# Mutations in a nanobody directed at a plasmid stabilization protein

The target was a plasmid stabilization protein from Sphaerotilaceae.

Target sequence: MQVRLLTEASADLDSIAEYIGQNNPRRARSFIHELRQKIFGLSTMAASFRVVPRYAASELRRRVHDPYQIFYIADVELGVVHVVRVLHSARDTDPLLVRYE

Starting nanobody (VHH), numbered sequentially along the chain: QVQLVESGGGLVQPGGSLRLSCVASGFTFSSFSILGMGWFRQAPGKEREGLSLISIGGGGSTSYSDSVKGRFTISRDNAKNTVYLQMNSLKPEDTAVYYCVAGLQEGLIFNPYWGQGTQVTVSS

In silico complex, binder last:
């Protein structure tokens, strides 16, 4: 399956890079690469991570890359995985993911 | 142009071993756009099953599906633009066409590129 970032998810990656990069620019680059590798892994593993119960109506799924969570929806008919957000696990996701309830 | 060529398939008895190779061309492992390479398989009448991934351009971390963990090992040789799948303790259920995959990021899109596959048959 092809994996696509929504613009919000791309902006999330940019914000993570900026946040880490304030104190450790080399680690920011390596960490974002690790996130991108896990995002690509969804091309073959999209069904391997469970639907988040709160967001079951949208079939929103989550892959963890501590301390971040990669939120995505698999469209099997189109053969596309949409990455919708990449959020820190300590954040309150309710206002950020309300459209997927 | 990205091309992946698998080799090393064949007929083997249960409990045997095989080593698959995937030679990549059209990019180098030092390219920033390459994220990883891996293997999946498809048996007749079944869906494709992801088996293993190895990161490229990073620390070389690996992952495995539960069906092959402990029996299969993915590795890479950056100088040869090649990834390998060492398959041990093979079972008849492992009979399938084995495909190499490479993942490249192109803007907002993460594109998988596939090889043509190599047949593995486990039979007594």
């Amino acid at each position: 399956m092809q994996v696509r970032l929504l613009t919000e998810a791309s902006a999330d990656l940019d914000s993570i890079a900026e946040y880490i990069g304030q104190n450790n620019p080399r680690r920011a680059r390596s960490f974002i690469h690790e996130l991108r590798q896990k995002i690509f892994g969804l091309s073959t593993m999209a069904a391997s991570f469970r639907v988040v119960p709160r967001y079951a109506a949208s079939e929103l799924r989550r892959r963890v890359h501590d301390p971040y969570q990669i939120f995505y929806i698999a469209d099997v008919e189109l053969g596309v995985v949409h990455v919708v957000r990449v959020l820190h696990s300590a954040r309150d996701t309710d206002p950020l993911l309300v459209r997927y309830e | 142009q990205v091309q992946l060529v698998e080799s090393g398939g064949g007929l083997v008895q249960p409990g045997g071993s095989l080593r698959l190779s995937c030679v990549a061309s059209g990019f180098t492992f030092s390219s920033f756009s390459i994220l990883g390479m891996g293997w999946f398989r498809q048996a007749p009448g079944k869906e494709r099953e992801g088996l293993s991934l190895i990161s490229i351009g990073g620390g070389g971390s690996t992952s495995y599906s539960d069906s092959v963990k402990g029996r299969f090992t993915i590795s890479r040789d950056n100088a040869k633009n090649t990834v390998y799948l060492q398959m041990n303790s093979l079972k008849p259920e492992d009979t399938a066409v084995y495909y190499c995959v490479a993942g490249l990021q192109e803007g907002l899109i993460f594109n998988p590129y596939w090889g043509q596959g190599t047949q593995v048959t486990v039979s007594s």

All structures were modelled, and every effect on binding is a prediction rather than a measurement.

## 1. G36L+A102S+F110L

Binder Gly36 (CDR1) and Ala102 (CDR3) only grazed target Phe40. Binder Phe110 (CDR3) shared a backbone hydrogen bond with target Val3 and packed against Val3, Leu5, Arg36, Ile39 and Phe40. Introducing G36L+A102S+F110L decreased the predicted affinity, and the starting design remained the baseline.

The pose shifted, with Leu36 reaching target Gln37 and Phe40. Leu110 kept the backbone bond but packed only against target Phe40. Losing the broad aromatic contact may have been costly, although the three effects could not be separated.

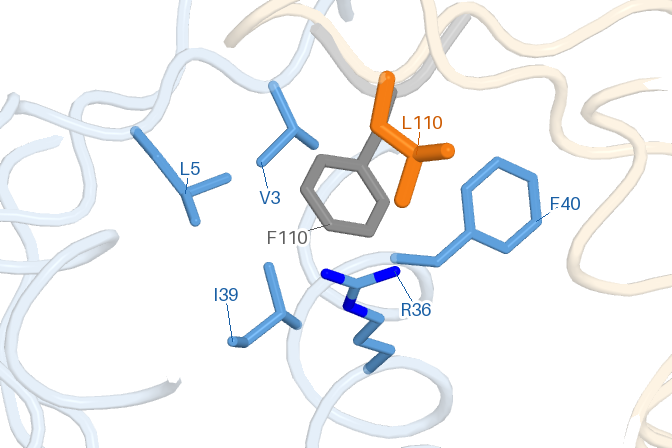
F110L is shown with target Val3, Leu5, Arg36, Ile39 and Phe40 (old side chain gray, new side chain orange, target residues blue). Dashes in these pictures mark polar contacts in a single prediction; some don't hold up in repeat predictions, and the text doesn't count them.

## 2. I109T

Binder Ile109 (CDR3) rested against Gln2 in a target strand. Given I109T, binding was expected to be essentially unaltered, and the mutation was not kept.

Thr109 made the same contact, suggesting that either β-branched side chain could serve beside this polar neighbour.

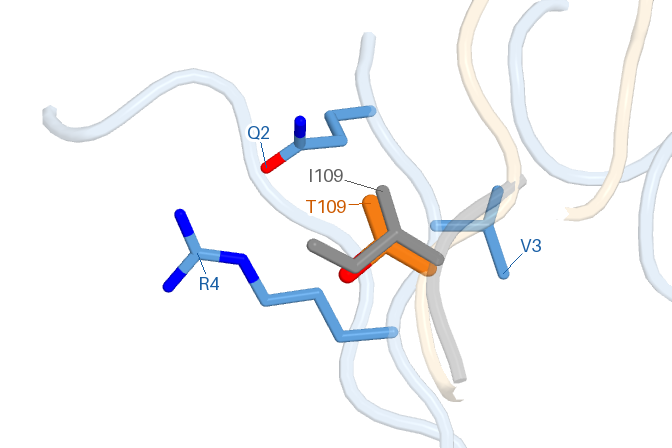
I109T is shown with target Gln2, Val3 and Arg4.

## 3. F32T

Binder Phe32 (CDR1) lay against Arg36 in a target helix and made a backbone hydrogen bond to it. With F32T, the prediction was tighter binding, and this design became the baseline.

Thr32 had no persistent contact with the target, so the contacts did not explain the gain.

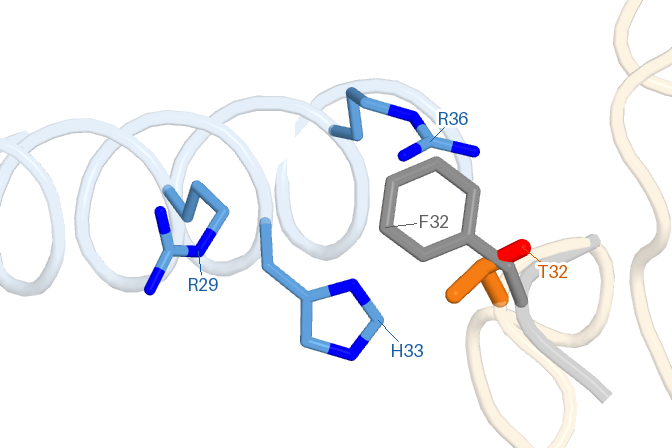
F32T is shown with target Arg29, His33 and Arg36.

## 4. S61L

Binder Ser61 (CDR2) made no lasting contact with the target. Introducing S61L increased the predicted affinity, and the mutation was carried forward.

Leu61 packed against Glu34 and Gln37 on the target helix. Both have methylene groups beneath their polar tips, and the longer, nonpolar leucine probably buried surface that serine could not reach.

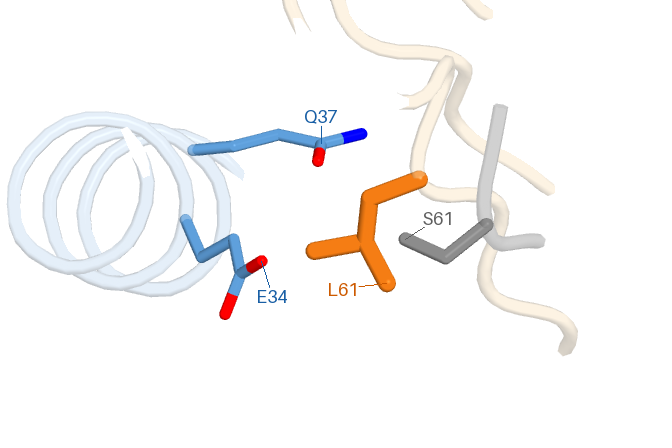
S61L is shown with target Glu34 and Gln37.

## 5. L35Y+G103F+N111T

Binder Leu35 (CDR1) contacted target Arg36 and Phe40. In CDR3, Gly103 only brushed target Phe40, and Asn111 hydrogen-bonded to target Gln2. Given L35Y+G103F+N111T, binding was expected to be greatly improved, and all three mutations entered the baseline.

Tyr35 packed against target His33, Arg36 and Phe40 and hydrogen-bonded to His33. Phe103 met target Phe40, while Thr111 preserved the bond to Gln2. The pose shifted, bringing binder framework residues Phe40, Glu47 and Arg48 to target Gly41, Ser48 and Thr44, respectively, as binder Gly50, Ser55 and Ile56 lost contacts. Two new rings around target Phe40 plausibly helped, but this design isolated no single mutation.

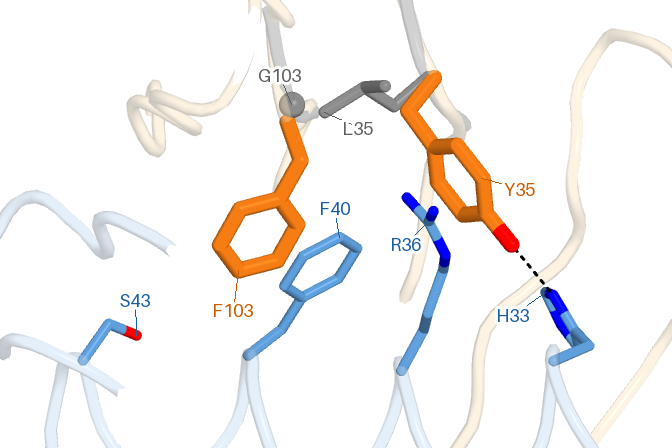
L35Y and G103F are shown with target His33, Arg36, Phe40 and Ser43, with the old binder superposed on the new pose.

## 6. F103N

Binder Phe103 (CDR3) sat against target Phe40. With F103N, the prediction was looser binding, and phenylalanine was retained.

Asn103 still touched target Phe40, but packing around that ring was rearranged: binder Tyr35, Leu53 and Phe110 gave way to binder Phe40, Val101 and Pro112. A small polar amide was probably a poorer partner for it than another aromatic ring.

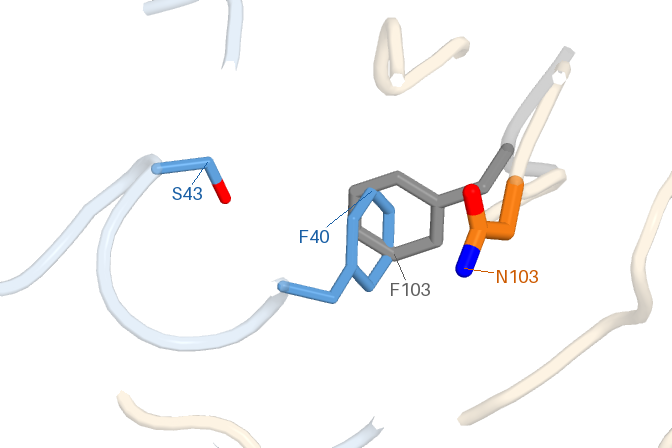
F103N is shown with target Phe40 and Ser43.

## 7. Q105D

In the baseline, binder Gln105 (CDR3) made only marginal contact with target Arg36. Introducing Q105D sharply decreased the predicted affinity, and the mutation was discarded.

Asp105 formed a salt bridge with Arg36, but the pose moved. Binder Tyr35 left target His33 and met Gln37, and binder Phe40 lost target Gly41. The new charge pair apparently did not repay this rearrangement or the cost of desolvating a carboxylate.

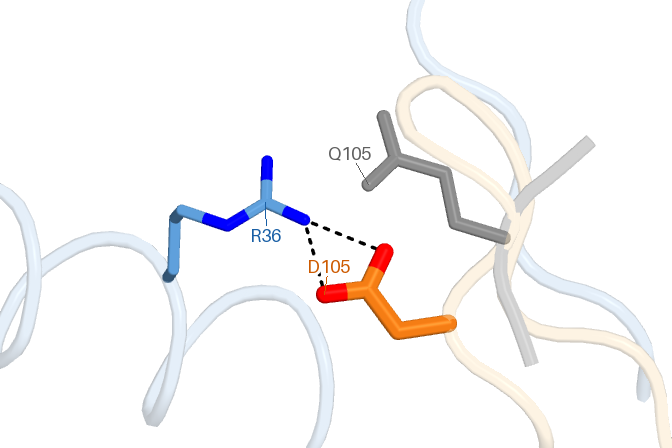
Q105D is shown with target Arg36.

## 8. L53Y

Binder Leu53 (CDR2) packed against target His33, Gln37 and Phe40 and made a backbone hydrogen bond to His33. Given L53Y, binding was expected to be greatly diminished, and the baseline stood.

Tyr53 kept these contacts, but binder Tyr35 lost its packing and hydrogen bond with target His33 and bonded to Arg36 instead. The larger ring may have crowded Tyr35 on their shared face of the helix.

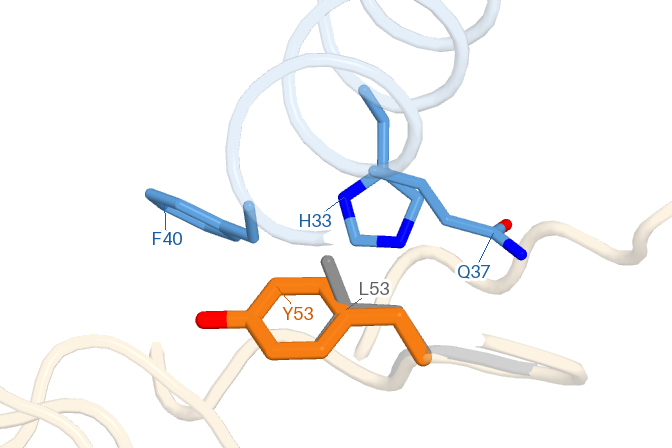
L53Y is shown with target His33, Gln37 and Phe40.

## 9. L53N

The same binder leucine, spanning target His33, Gln37 and Phe40, was changed to asparagine. With L53N, the prediction was much looser binding, so leucine stayed.

Asn53 retained only the contact with target Phe40, and binder Arg48, Leu51 and Leu61 lost backbone hydrogen bonds to the target. A polar side chain probably could not supply the nonpolar packing that seated this region on the helix.

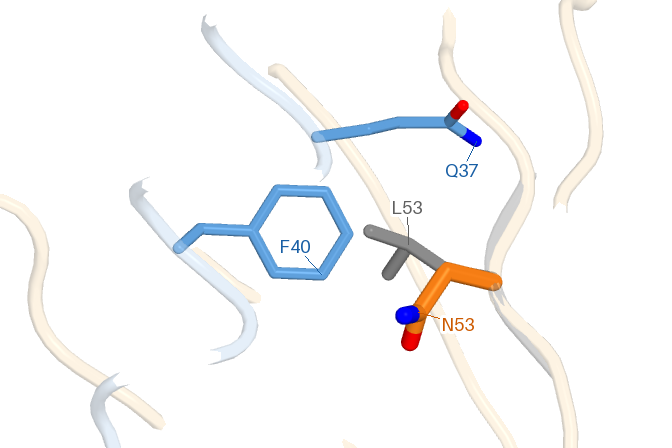
L53N is shown with target Gln37 and Phe40, with the old binder superposed on the new pose.

## 10. Y35L+F103N+I109T

Binder Tyr35 engaged target His33, Arg36 and Phe40, Phe103 touched target Phe40, and Ile109 lay against target Gln2 and Arg4. Introducing Y35L+F103N+I109T greatly decreased the predicted affinity, and none of the mutations was kept.

Leu35 had no stable target contact, Asn103 stayed beside target Phe40, and Thr109 touched target Gln2 and hydrogen-bonded to Arg4. The loss exceeded that of F103N alone, and I109T had been neutral on an earlier baseline, so removing the Tyr35 ring probably contributed.

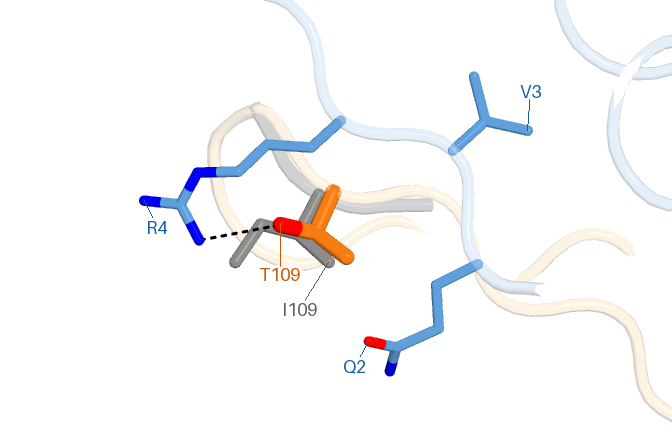
I109T is shown with target Gln2, Val3 and Arg4.

## 11. F110Y

Binder Phe110 paired with the backbone of target Val3 and packed against target Leu5 and Phe40. Given F110Y, binding was expected to be about the same, and the baseline was unchanged.

Tyr110 reproduced all three contacts, suggesting that the ring provided the packing and the hydroxyl was simply tolerated.

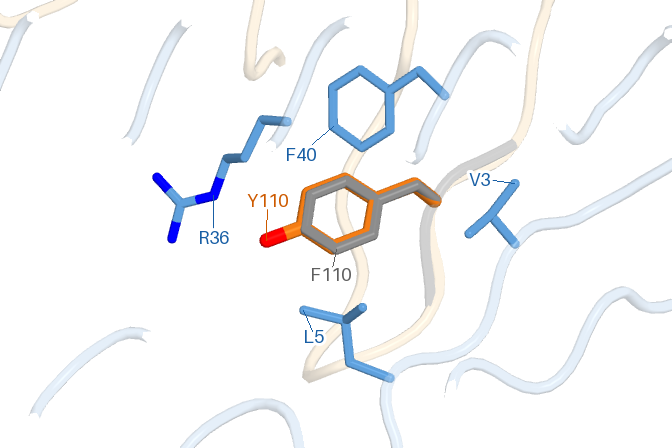
F110Y is shown with target Val3, Leu5, Arg36 and Phe40.

## 12. P112M

Binder Pro112 (CDR3) rested on target Met1. With P112M, the prediction was far looser binding, and proline was retained.

Met112 contacted target Phe40 instead. Binder Phe110 gained packing against target Val3 and Ile39, but Leu108 lost target Ser10 and Thr111 lost its bond to target Gln2. Proline restricts the backbone and may have held CDR3 in a shape suited to the target strand.

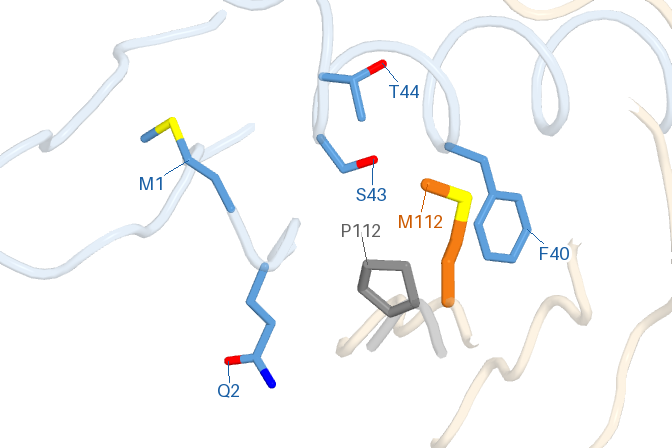
P112M is shown with target Met1, Gln2, Phe40, Ser43 and Thr44.

## 13. L61S+I109T+T111N

In the baseline, binder Leu61 packed against target Arg29 and His33, with a backbone hydrogen bond to the latter. Binder Ile109 touched target Gln2 and Arg4, and Thr111 hydrogen-bonded to that same glutamine. Introducing L61S+I109T+T111N sharply decreased the predicted affinity, and the design was set aside.

The binder could not be placed reliably, so no contacts were available to explain the result. Reversing the previously favorable S61L was one plausible contributor.

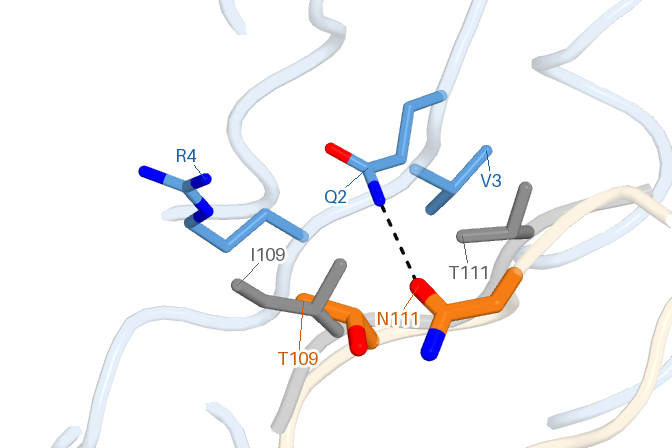
I109T and T111N are shown with target Gln2, Val3 and Arg4.

## 14. L53E

Binder Leu53, which lay across target His33, Gln37 and Phe40, was replaced by glutamate. Given L53E, binding was expected to be strongly diminished, and the baseline was kept.

No dependable pose emerged. Burying a charge beside target Phe40 would probably be costly, although this inference rested on chemistry rather than new contacts.

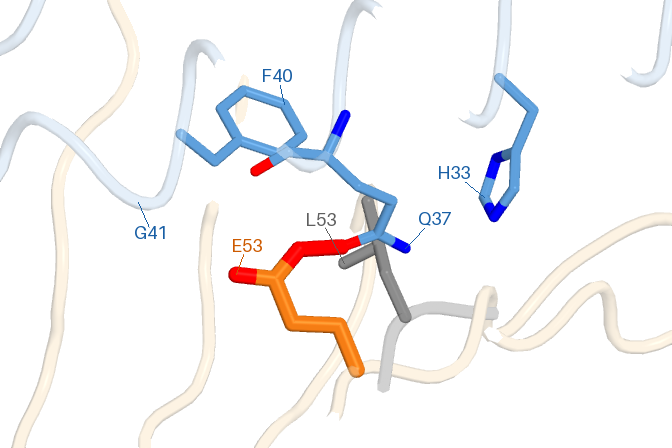
L53E is shown with target His33, Gln37, Phe40 and Gly41.

## 15. Y35F+I54L+F110Y

Binder Tyr35 hydrogen-bonded to target His33 and packed against His33, Arg36 and Phe40. Binder Ile54 (CDR2) scarcely reached target His33, while Phe110 engaged target Val3, Leu5 and Phe40. With Y35F+I54L+F110Y, predicted binding held roughly steady, and the mutations were not adopted.

Phe35 lost target His33 but kept Arg36 and Phe40, and Leu54 remained peripheral. Tyr110 added a hydrogen bond to target Arg36. The ring at binder position 35 may have mattered more than its hydroxyl, or the new bond may have offset the loss.

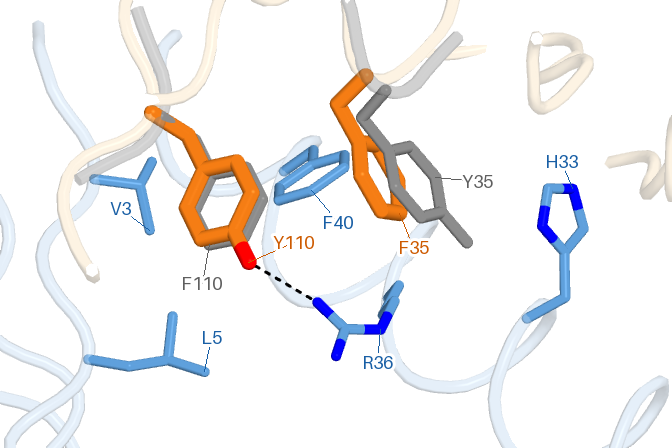
F110Y and Y35F are shown with target Val3, Leu5, His33, Arg36 and Phe40.

## 16. Y35T

Binder Tyr35, which covered target His33, Arg36 and Phe40, was changed to threonine. Introducing Y35T greatly decreased the predicted affinity, and tyrosine was retained.

Thr35 hydrogen-bonded to target Arg36 and touched Phe40, but no longer reached His33. The pose shifted, adding CDR2 contacts with target Glu34 and Gln37 while losing framework contacts with target Gly41, Thr44 and Ser48. A large ring here probably helped to maintain the binder's orientation.

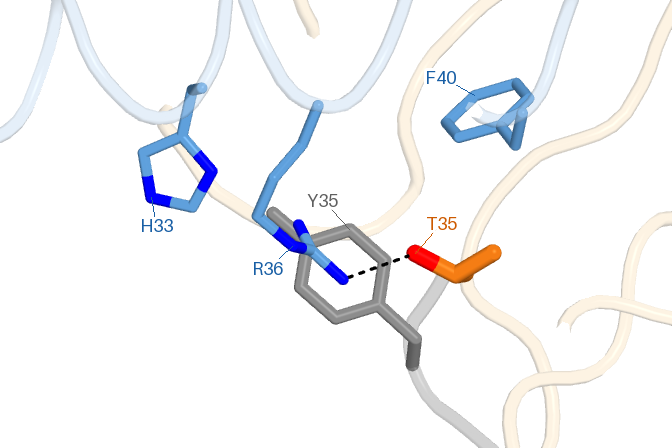
Y35T is shown with target His33, Arg36 and Phe40.

## Final design and target preferences

Design 5 was the best overall, carrying F32T+L35Y+S61L+G103F+N111T. It was predicted to bind far better than the starting nanobody, and its interface was modelled with confidence.

Final sequence: QVQLVESGGGLVQPGGSLRLSCVASGFTFSSTSIYGMGWFRQAPGKEREGLSLISIGGGGLTSYSDSVKGRFTISRDNAKNTVYLQMNSLKPEDTAVYYCVAFLQEGLIFTPYWGQGTQVTVSS

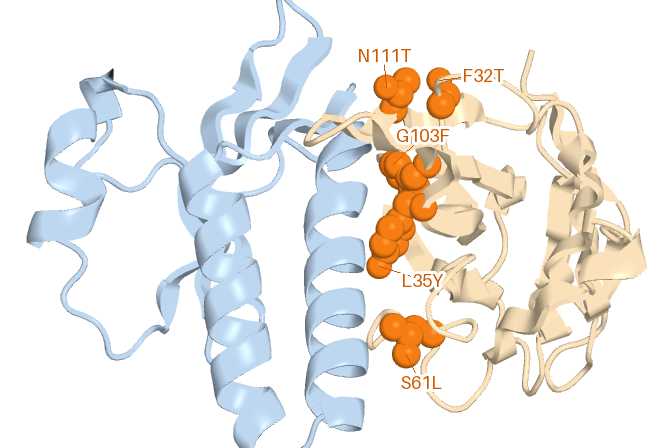
The final complex is shown with the target in pale blue, the binder in pale orange and the side chains that differ from the start as orange spheres.

The predictions favored a binder that covered the helical face bearing target His33, Gln37 and Phe40. This face was best served by aromatic rings at binder positions 35 and 103, a medium-sized nonpolar leucine at 53, and leucine over serine at 61. Threonine was preferred to phenylalanine at 32, for no evident reason. Framework residues extended the interface to target Gly41, Thr44 and Ser48.

The favored design also paired CDR3 with the target strand, through backbone bonds from binder Leu108 and Phe110 to target Leu5 and Val3. Binder position 110 accepted phenylalanine or tyrosine, 109 tolerated threonine in the starting design, and proline was strongly preferred to methionine at 112.

The predictions argued against tyrosine, asparagine or glutamate at binder position 53, threonine at 35, asparagine at 103 and aspartate at 105. A new salt bridge or hydrogen bond to target Arg36 brought no predicted gain in any design where binder position 35 also lost its hold on target His33.